The target was a bacterial NUDIX domain-containing protein.

Target sequence: MPMSDYMRDLRAKLGTTVVEIPTVSVLTFDDQRRVLLVRHAEGNDWTTPGGMIEPYETPSNAAVREMWEETGLHVALTHIVGVFGGDLCASTYSNGDKVSWVSTVFAADILGGTLKPDGEETLAVRYFDRTELDAVRCKPHVRLFLDAGYSRQPRAHFQQTTWAPPSLHTSNIQ

Starting minibinder: SEEEERLEERFQEARRRVRRLAARGGADPEKLSELARLYTRVMEGELTDELLDEIFAVIDALA

Computed backbone of the complex, before any changes:
Amino acid sequence: MPMSDYMRDLRAKLGTTVVEIPTVSVLTFDDQRRVLLVRHAEGNDWTTPGGMIEPYETPSNAAVREMWEETGLHVALTHIVGVFGGDLCASTYSNGDKVSWVSTVFAADILGGTLKPDGEETLAVRYFDRTELDAVRCKPHVRLFLDAGYSRQPRAHFQQTTWAPPSLHTSNIQ
Amino acid sequence: SEEEERLEERFQEARRRVRRLAARGGADPEKLSELARLYTRVMEGELTDELLDEIFAVIDALA
């Protein structure tokens, strides 16, 4: 998945410093509850299909587009699995570029298409049984997204809040 | 309600059929785009026998 003109312009101005970007990811499961993952050339780790939401693009359009671009599959989205970010949702590329990202994770049904990697940024696509995942190298966020995707919870997931307002001692103003 | 549960089960059956057809490959891209648009209507809250009839008709045409 080549760097967009938008991101190229940002890097020309910012260098390698961390940028926060909006992304999408897509989970599809087959009849045996195996999940589709892709292996990117950058980093050579398995990850969920997905990528950056382009300027003015809706998250739903980005999800369908990224799935098609990376895997050749035409999908229909069924629901939002969750929204995720933080330390597990970050990367440093080999050129030193740093990204932190928010991902809206969708579940989808495959309608058609021919499963194949794009051959440039995506080197492989494969279904994984849940038990196989311990034996392959995945990006840090993959387990987080898959735990949510395998959940039977009907509501979209989000990570537990740990931030709280500072305790102010209001009774001292009497 | 019983009616909402019945309609949901019809949609789940449509999803199962689509998954089996997708595994075959070779489907007409224009029909897949039509199916995707009908899926979107369901996801936006339209779940009726009339919409499901349209969905199954597209599925039958893909079969």
């Amino acid at each position: 998945m080549p760097m967009s003109d938008y991101m190229r312009d940002l890097r020309a101005k910012l260098g390698t410093t961390v940028v926060e970007i909006p992304t999408v990811s897509v989970l599809t499961f087959d009849d045996q509850r195996r999940v589709l993952l892709v292996r990117h050339a950058e980093g050579n780790d398995w990850t969920t299909p997905g990528g950056m939401i382009e300027p003015y693009e809706t998250p739903s359009n980005a999800a369908v587009r990224e799935m098609w671009e990376e895997t050749g599959l035409h999908v229909a989205l069924t629901h939002i699995v969750g929204v995720f970010g933080g330390d597990l949702c970050a990367s440093t590329y080999s050129n030193g570029d740093k990204v932190s990202w928010v991902s809206t994770v969708f579940a989808a049904d495959i309608l058609g298409g021919t499963l194949k990697p794009d051959g440039e940024e995506t080197l492989a696509v494969r279904y994984f049984d849940r038990t196989e995942l311990d034996a392959v190298r995945c990006k840090p966020h993959v387990r987080l997204f898959l735990d949510a995707g395998y959940s039977r919870q009907p509501r979209a997931h989000f990570q537990q809040t740990t931030w709280a307002p500072p305790s102010l001692h209001t009774s001292n103003i009497q | 309600s019983e009616e909402e549960e019945r309609l949901e089960e019809r949609f789940q059956e449509a999803r199962r059929r689509v998954r089996r057809l997708a595994a075959r490959g070779g489907a007409d891209p224009e029909k897949l785009s039509e199916l995707a648009r009908l899926y979107t209507r369901v996801m936006e809250g339209e779940l009726t026998d009339e919409l499901l009839d349209e969905i199954f008709a597209v599925i039958d045409a893909l079969a």

None of these binders was made or assayed, and all structures and binding effects are predictions.

## Step 1: Positions 35 and 43

The binder's second helix received lysine in place of Leu35, which packed against target Leu111, and asparagine in place of Met43, which packed against target Thr78. Predicted engagement with the target faded sharply, and the starting design remained the parent sequence. No reliable pose emerged. Both replacements put polar groups at hydrophobic contacts, but their effects could not be separated.

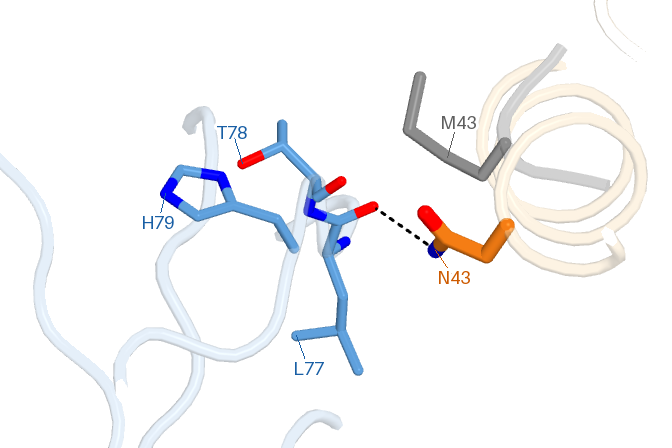
Asparagine in place of Met43 near target Leu77, Thr78 and His79, with the old side chain gray, the new one orange and target residues blue. Each close-up shows one of several predicted models, with close polar atoms joined by dashes; the description keeps to bonds found in a majority of the models.

## Step 2: Position 43

Tyrosine was tried in place of Met43, the binder's contact with target Thr78. Computationally, this variant bound better and became the parent sequence. Tyr43 still packed against Thr78 and added a hydrogen bond to target Asp109. That combination apparently outweighed losses elsewhere: binder Ala22 no longer packed against target Ile110 and Leu111, and binder Tyr39 lost its own hydrogen bond to Asp109.

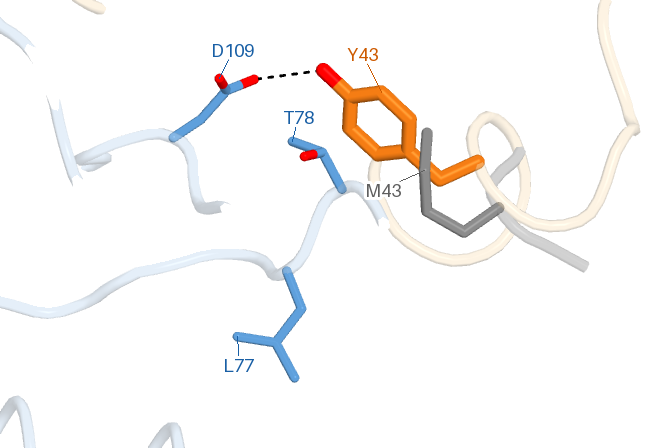
Tyrosine in place of Met43, with target Leu77, Thr78 and Asp109.

## Step 3: Position 32

The second helix received tyrosine in place of Leu32, which rested against target His74, Leu111 and Gly112. This form was predicted to grip the target far less tightly and was dropped. It had no dependable pose, and the rigid ring may have been too large for the space leucine filled.

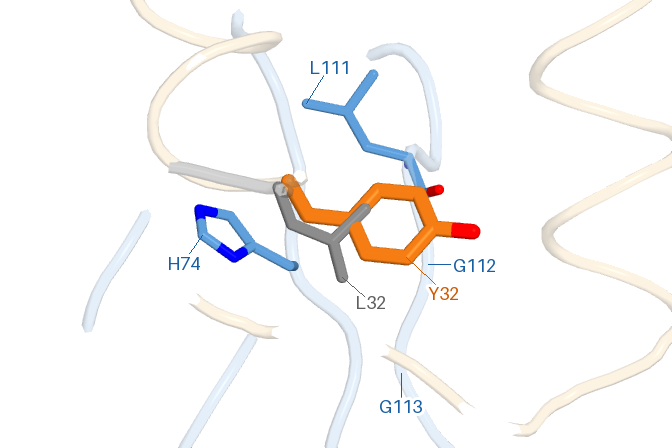
Tyrosine in place of Leu32, overlaid on the parent pose, with target His74, Leu111, Gly112 and Gly113.

## Step 4: Position 15

In the first helix, asparagine was put in place of Arg15, which formed a salt bridge with target Asp109. With this replacement, binding was expected to be much poorer, so arginine stayed. The complex could not be modelled with confidence. Asparagine presumably lacked both the reach and the charge to pair with the carboxylate.

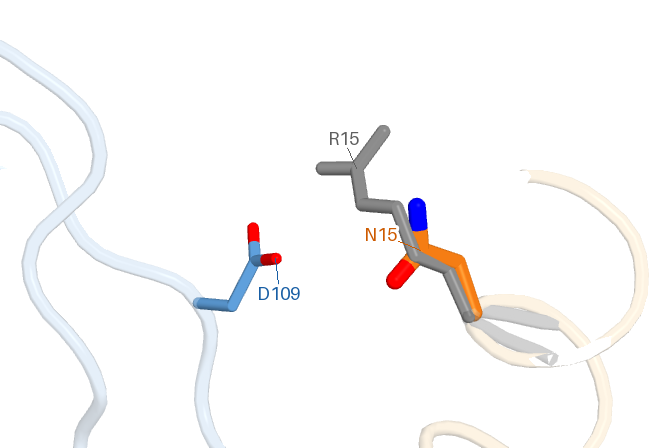
Asparagine in place of Arg15, overlaid on the parent pose, with target Asp109.

## Step 5: Position 18

Alanine was introduced in place of Val18, a first-helix residue packed against target Leu111. The predicted complex was much weaker, and the variant was discarded. Its placement was uncertain, but removing two methyl groups probably left a gap in the hydrophobic cover over Leu111.

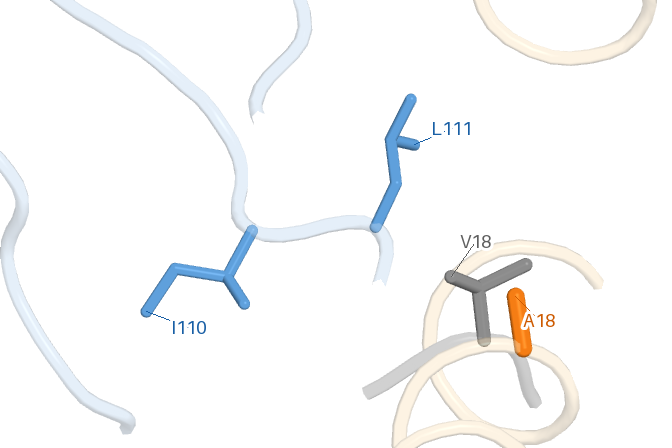
Alanine in place of Val18, with target Ile110 and Leu111.

## Step 6: Positions 36 and 39

The second helix received lysine in place of both Ala36, which grazed target Val75, Ala76 and Leu111, and Tyr39, which packed against Ala76, Asp109 and Leu111. Computed binding was far worse than that of the parent sequence, which was retained. No convincing pose was found. Long, charged side chains likely suited this largely nonpolar patch poorly, although either could have been responsible.

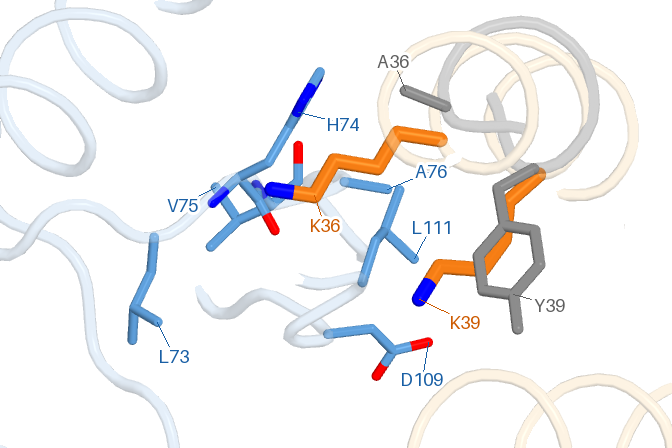
Lysines in place of Ala36 and Tyr39, overlaid on the parent pose, with target Leu73, His74, Val75, Ala76, Asp109 and Leu111.

## Step 7: Position 32

Methionine was tried in place of binder Leu32, beside target His74, Leu111 and Gly112. Modelled engagement with the target fell steeply, and leucine was kept. The variant did not settle into a reliable pose. Since methionine is also hydrophobic and similar in size, the site seemed to depend on leucine's branched shape.

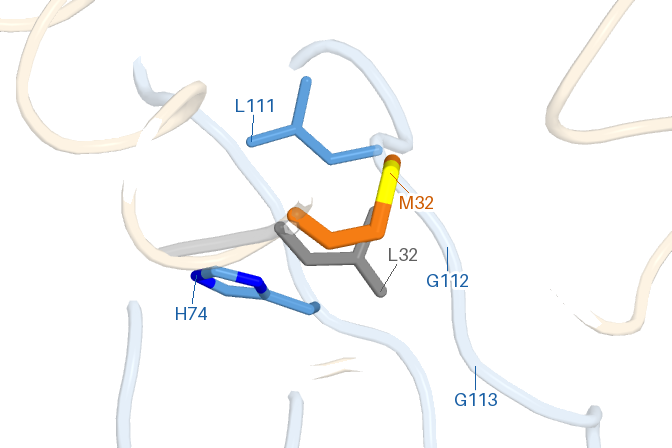
Methionine in place of Leu32, with target His74, Leu111, Gly112 and Gly113.

## Step 8: Position 39

The binder received serine in place of Tyr39, whose ring lay against target Ala76, Asp109 and Leu111. Computationally, it compared very unfavorably with the parent sequence and was set aside. Its pose was unresolved. Serine retained a hydroxyl but probably could not replace the ring's broad packing surface.

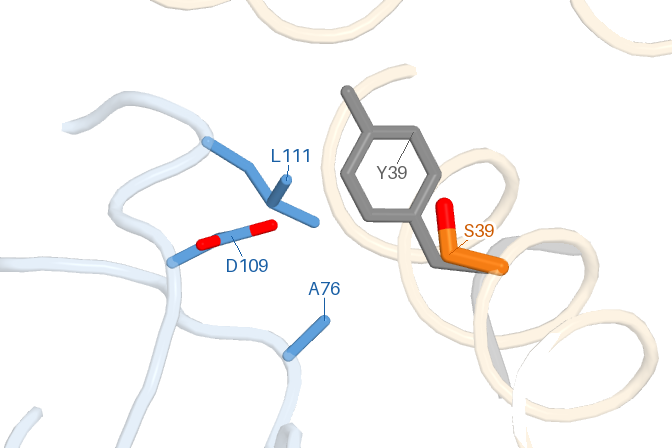
Serine in place of Tyr39, overlaid on the parent pose, with target Ala76, Asp109 and Leu111.

## Step 9: Position 43

Phenylalanine was put in place of binder Tyr43, which packed against target Thr78 and hydrogen-bonded to Asp109. This form was predicted to grip less tightly, so tyrosine stayed. Phe43 preserved the Thr78 contact but lost the hydrogen bond. Because only the hydroxyl was removed, that bond was the likely source of tyrosine's advantage.

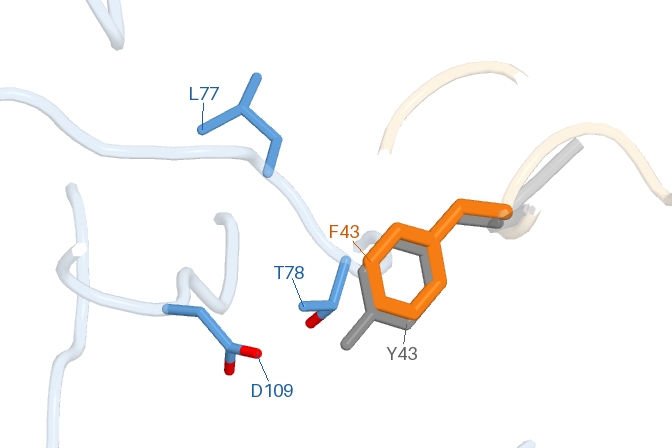
Phenylalanine in place of Tyr43, with target Leu77, Thr78 and Asp109.

## Step 10: Position 39

Phenylalanine was next tried in place of binder Tyr39, against target Ala76, Asp109 and Leu111. Binding was expected to be better, and the variant became the parent sequence. Phe39 packed against Ala76 and Leu111 but no longer against Asp109. The Tyr39 hydroxyl had lost its bond to Asp109 in step 2, so removing it may have avoided burying an unpaired polar group while preserving the ring.

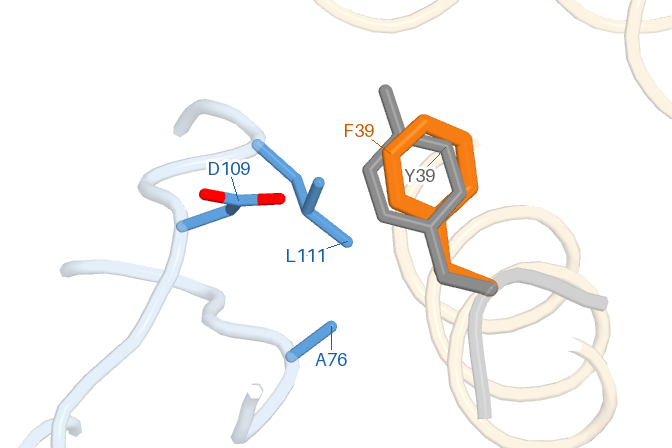
Phenylalanine in place of Tyr39, with target Ala76, Asp109 and Leu111.

## Step 11: Position 40

The second helix received glutamate in place of Thr40, which only brushed target Ala76. The modelled complex was much weaker, and the replacement was rejected. Glu40 lightly touched target Leu77, while binder Ala36 gained packing against Ala76. These contacts did not explain the loss, though a charge beside nonpolar residues may have been costly.

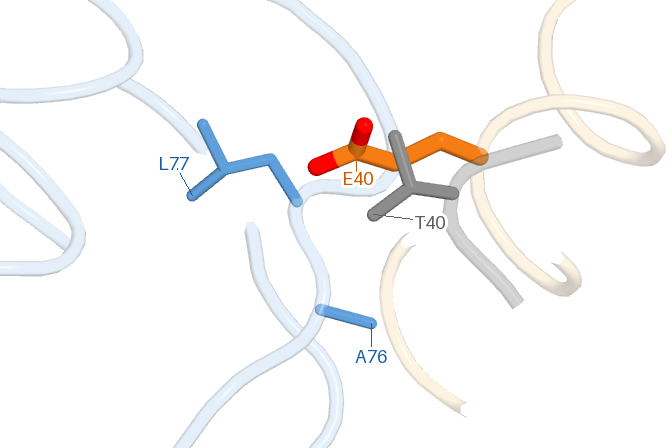
Glutamate in place of Thr40, with target Ala76 and Leu77.

## Step 12: Position 33

Threonine was introduced in place of Ser33, a second-helix residue in marginal contact with target His74. Predicted binding was about on par with that of the parent sequence, which was left unchanged. Thr33 touched His74 just as lightly, suggesting that the extra methyl group found little to do.

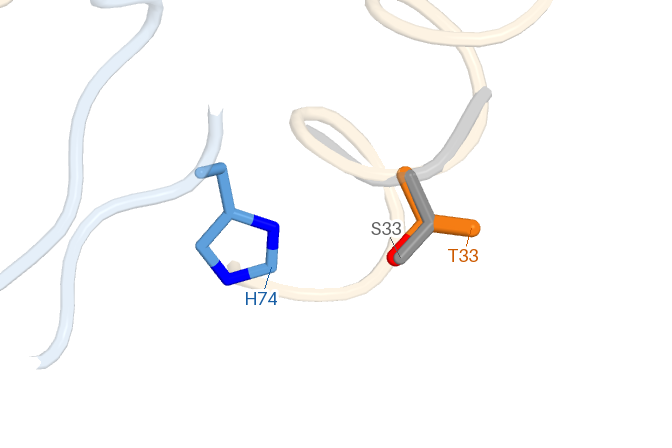
Threonine in place of Ser33, with target His74.

## Step 13: Positions 29 and 31

Early in the second helix, aspartate was put in place of Pro29, which skimmed target His74, and leucine in place of Lys31, which had no consistent target contact. Predicted engagement intensified, and both replacements entered the parent sequence. Asp29 hydrogen-bonded to His74, while Leu31 made no steady contact. Binder loop residue Gly26 also gained a backbone-to-backbone hydrogen bond with target Gly113. The new bonds offered a plausible explanation, but neither replacement was examined alone.

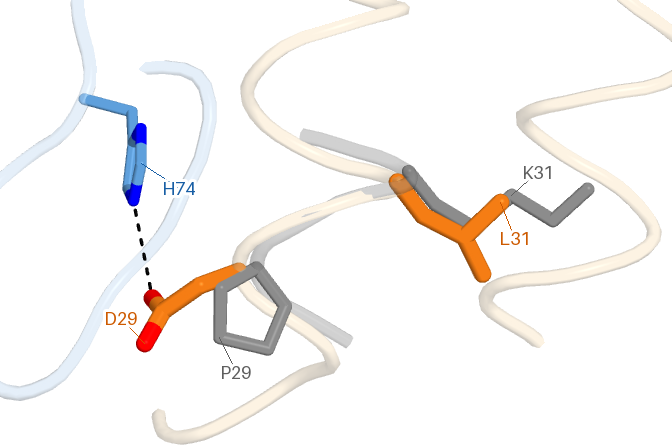
Aspartate in place of Pro29 and leucine in place of Lys31, with target His74.

## Step 14: Positions 29 and 33

The binder received tyrosine in place of both Asp29, hydrogen-bonded to target His74, and Ser33, which grazed the same residue. Computationally, it bound far worse than the parent sequence and was dropped. Tyr29 packed against His74 without the hydrogen bond, and Tyr33 had no stable target contact. The lost bond or the added bulk of either ring could have been responsible.

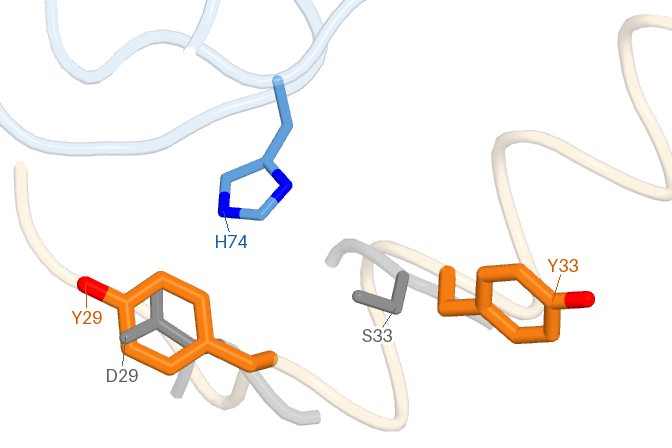
Tyrosines in place of Asp29 and Ser33, with target His74.

## Step 15: Positions 29 and 32

The binder received phenylalanine in place of Asp29, the partner of target His74, and methionine in place of Leu32, then packed against His74 and Gly112. This form's predicted grip was much looser, and it was not retained. No trustworthy pose resulted. Phenylalanine could not reproduce aspartate's hydrogen bond, but Met32 alone had been very damaging in step 7 and might have sufficed here.

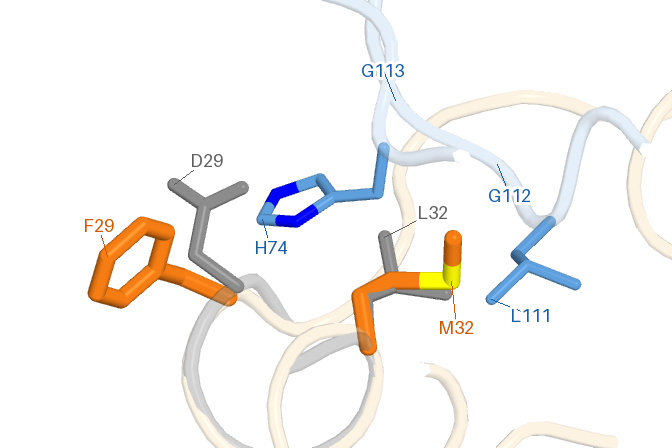
Phenylalanine in place of Asp29 and methionine in place of Leu32, overlaid on the parent pose, with target His74, Leu111, Gly112 and Gly113.

## Step 16: Position 19

In the first helix, asparagine was tried in place of Arg19, which packed against target Asp31 and formed a salt bridge with it. Binding was expected to be far poorer, so arginine was kept. Asn19 scarcely reached Asp31. The binder also lost the Gly26 bond to target Gly113 and the Phe39 packing against target Ala76, suggesting that the salt bridge helped seat the whole binder.

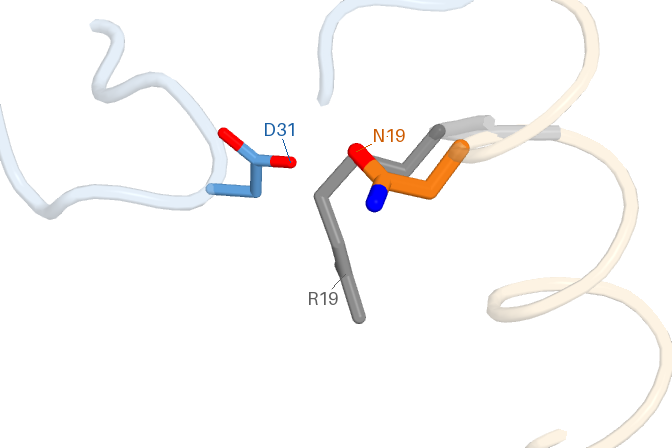
Asparagine in place of Arg19, with target Asp31.

## Step 17: Position 43

Alanine was put in place of binder Tyr43, which packed against target Thr78 and Asp109 and hydrogen-bonded to the latter. The computed complex was far weaker, and the parent sequence stood. Ala43 only grazed target Leu77, and the bond between binder Gly26 and target Gly113 disappeared. The loss exceeded that seen with phenylalanine in an earlier parent sequence, suggesting that the ring mattered as well as the hydroxyl.

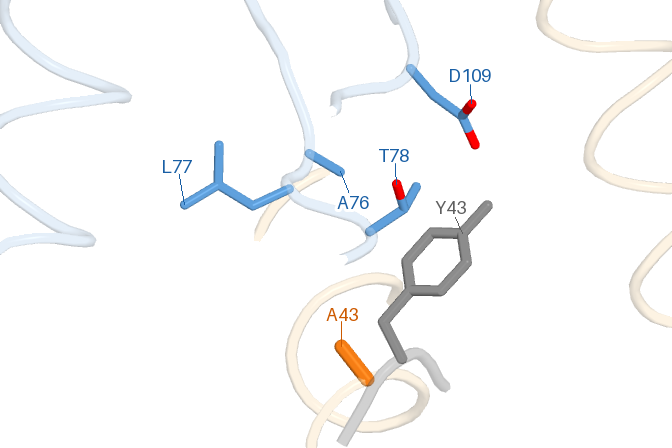
Alanine in place of Tyr43, with target Ala76, Leu77, Thr78 and Asp109.

## Step 18: Position 15

Serine was introduced in place of binder Arg15, the salt-bridge partner of target Asp109. Predicted binding was much worse than that of the parent sequence, and the variant was discarded. It could not be placed reliably. As with asparagine, a short, neutral side chain apparently could not stand in for arginine.

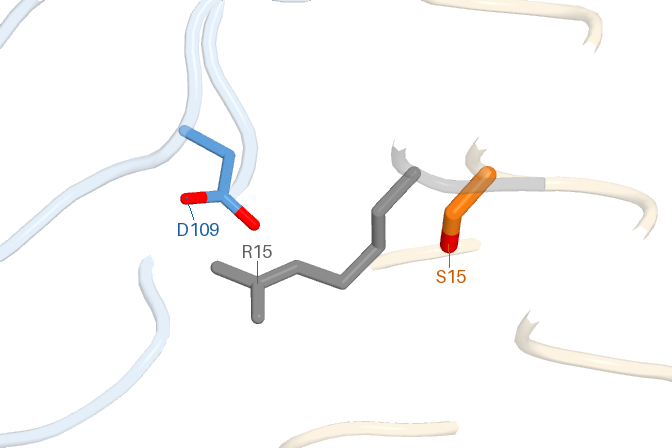
Serine in place of Arg15, overlaid on the parent pose, with target Asp109.

## Final design and target preferences

The best design came from step 13 and carried Asp29, Leu31, Phe39 and Tyr43. Its interface was modelled with confidence, and its predicted binding was far better than that of the starting design.

Final sequence: SEEEERLEERFQEARRRVRRLAARGGADDELLSELARLFTRVYEGELTDELLDEIFAVIDALA

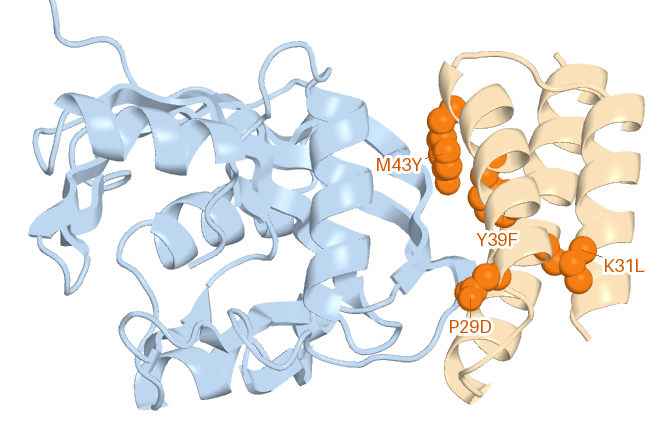
The final complex, with the target pale blue, the binder pale orange and side chains differing from the start as orange spheres.

The predictions favored hydrophobic packing on the target's strands, with binder Val18, Leu35 and Phe39 covering Leu111, Phe39 also meeting Ala76, and Leu32 fitted against His74 and Gly112. Around this core they favored long, positive side chains, Arg15 and Arg19, paired with target Asp109 and Asp31. Binder position 39 did best with a plain aromatic ring, whereas position 43 preferred tyrosine, whose hydroxyl had a partner in Asp109. With less certainty about their individual value, the models supported binder Asp29 bonding to target His74 and the Gly26 backbone pairing with target Gly113.

The predictions argued against short, neutral residues in place of either arginine, smaller side chains at binder positions 18, 39 and 43, methionine or tyrosine at 32, and glutamate at 40. Lysines in the hydrophobic patch and aromatic rings at 29 were also disfavored, though only in paired replacements.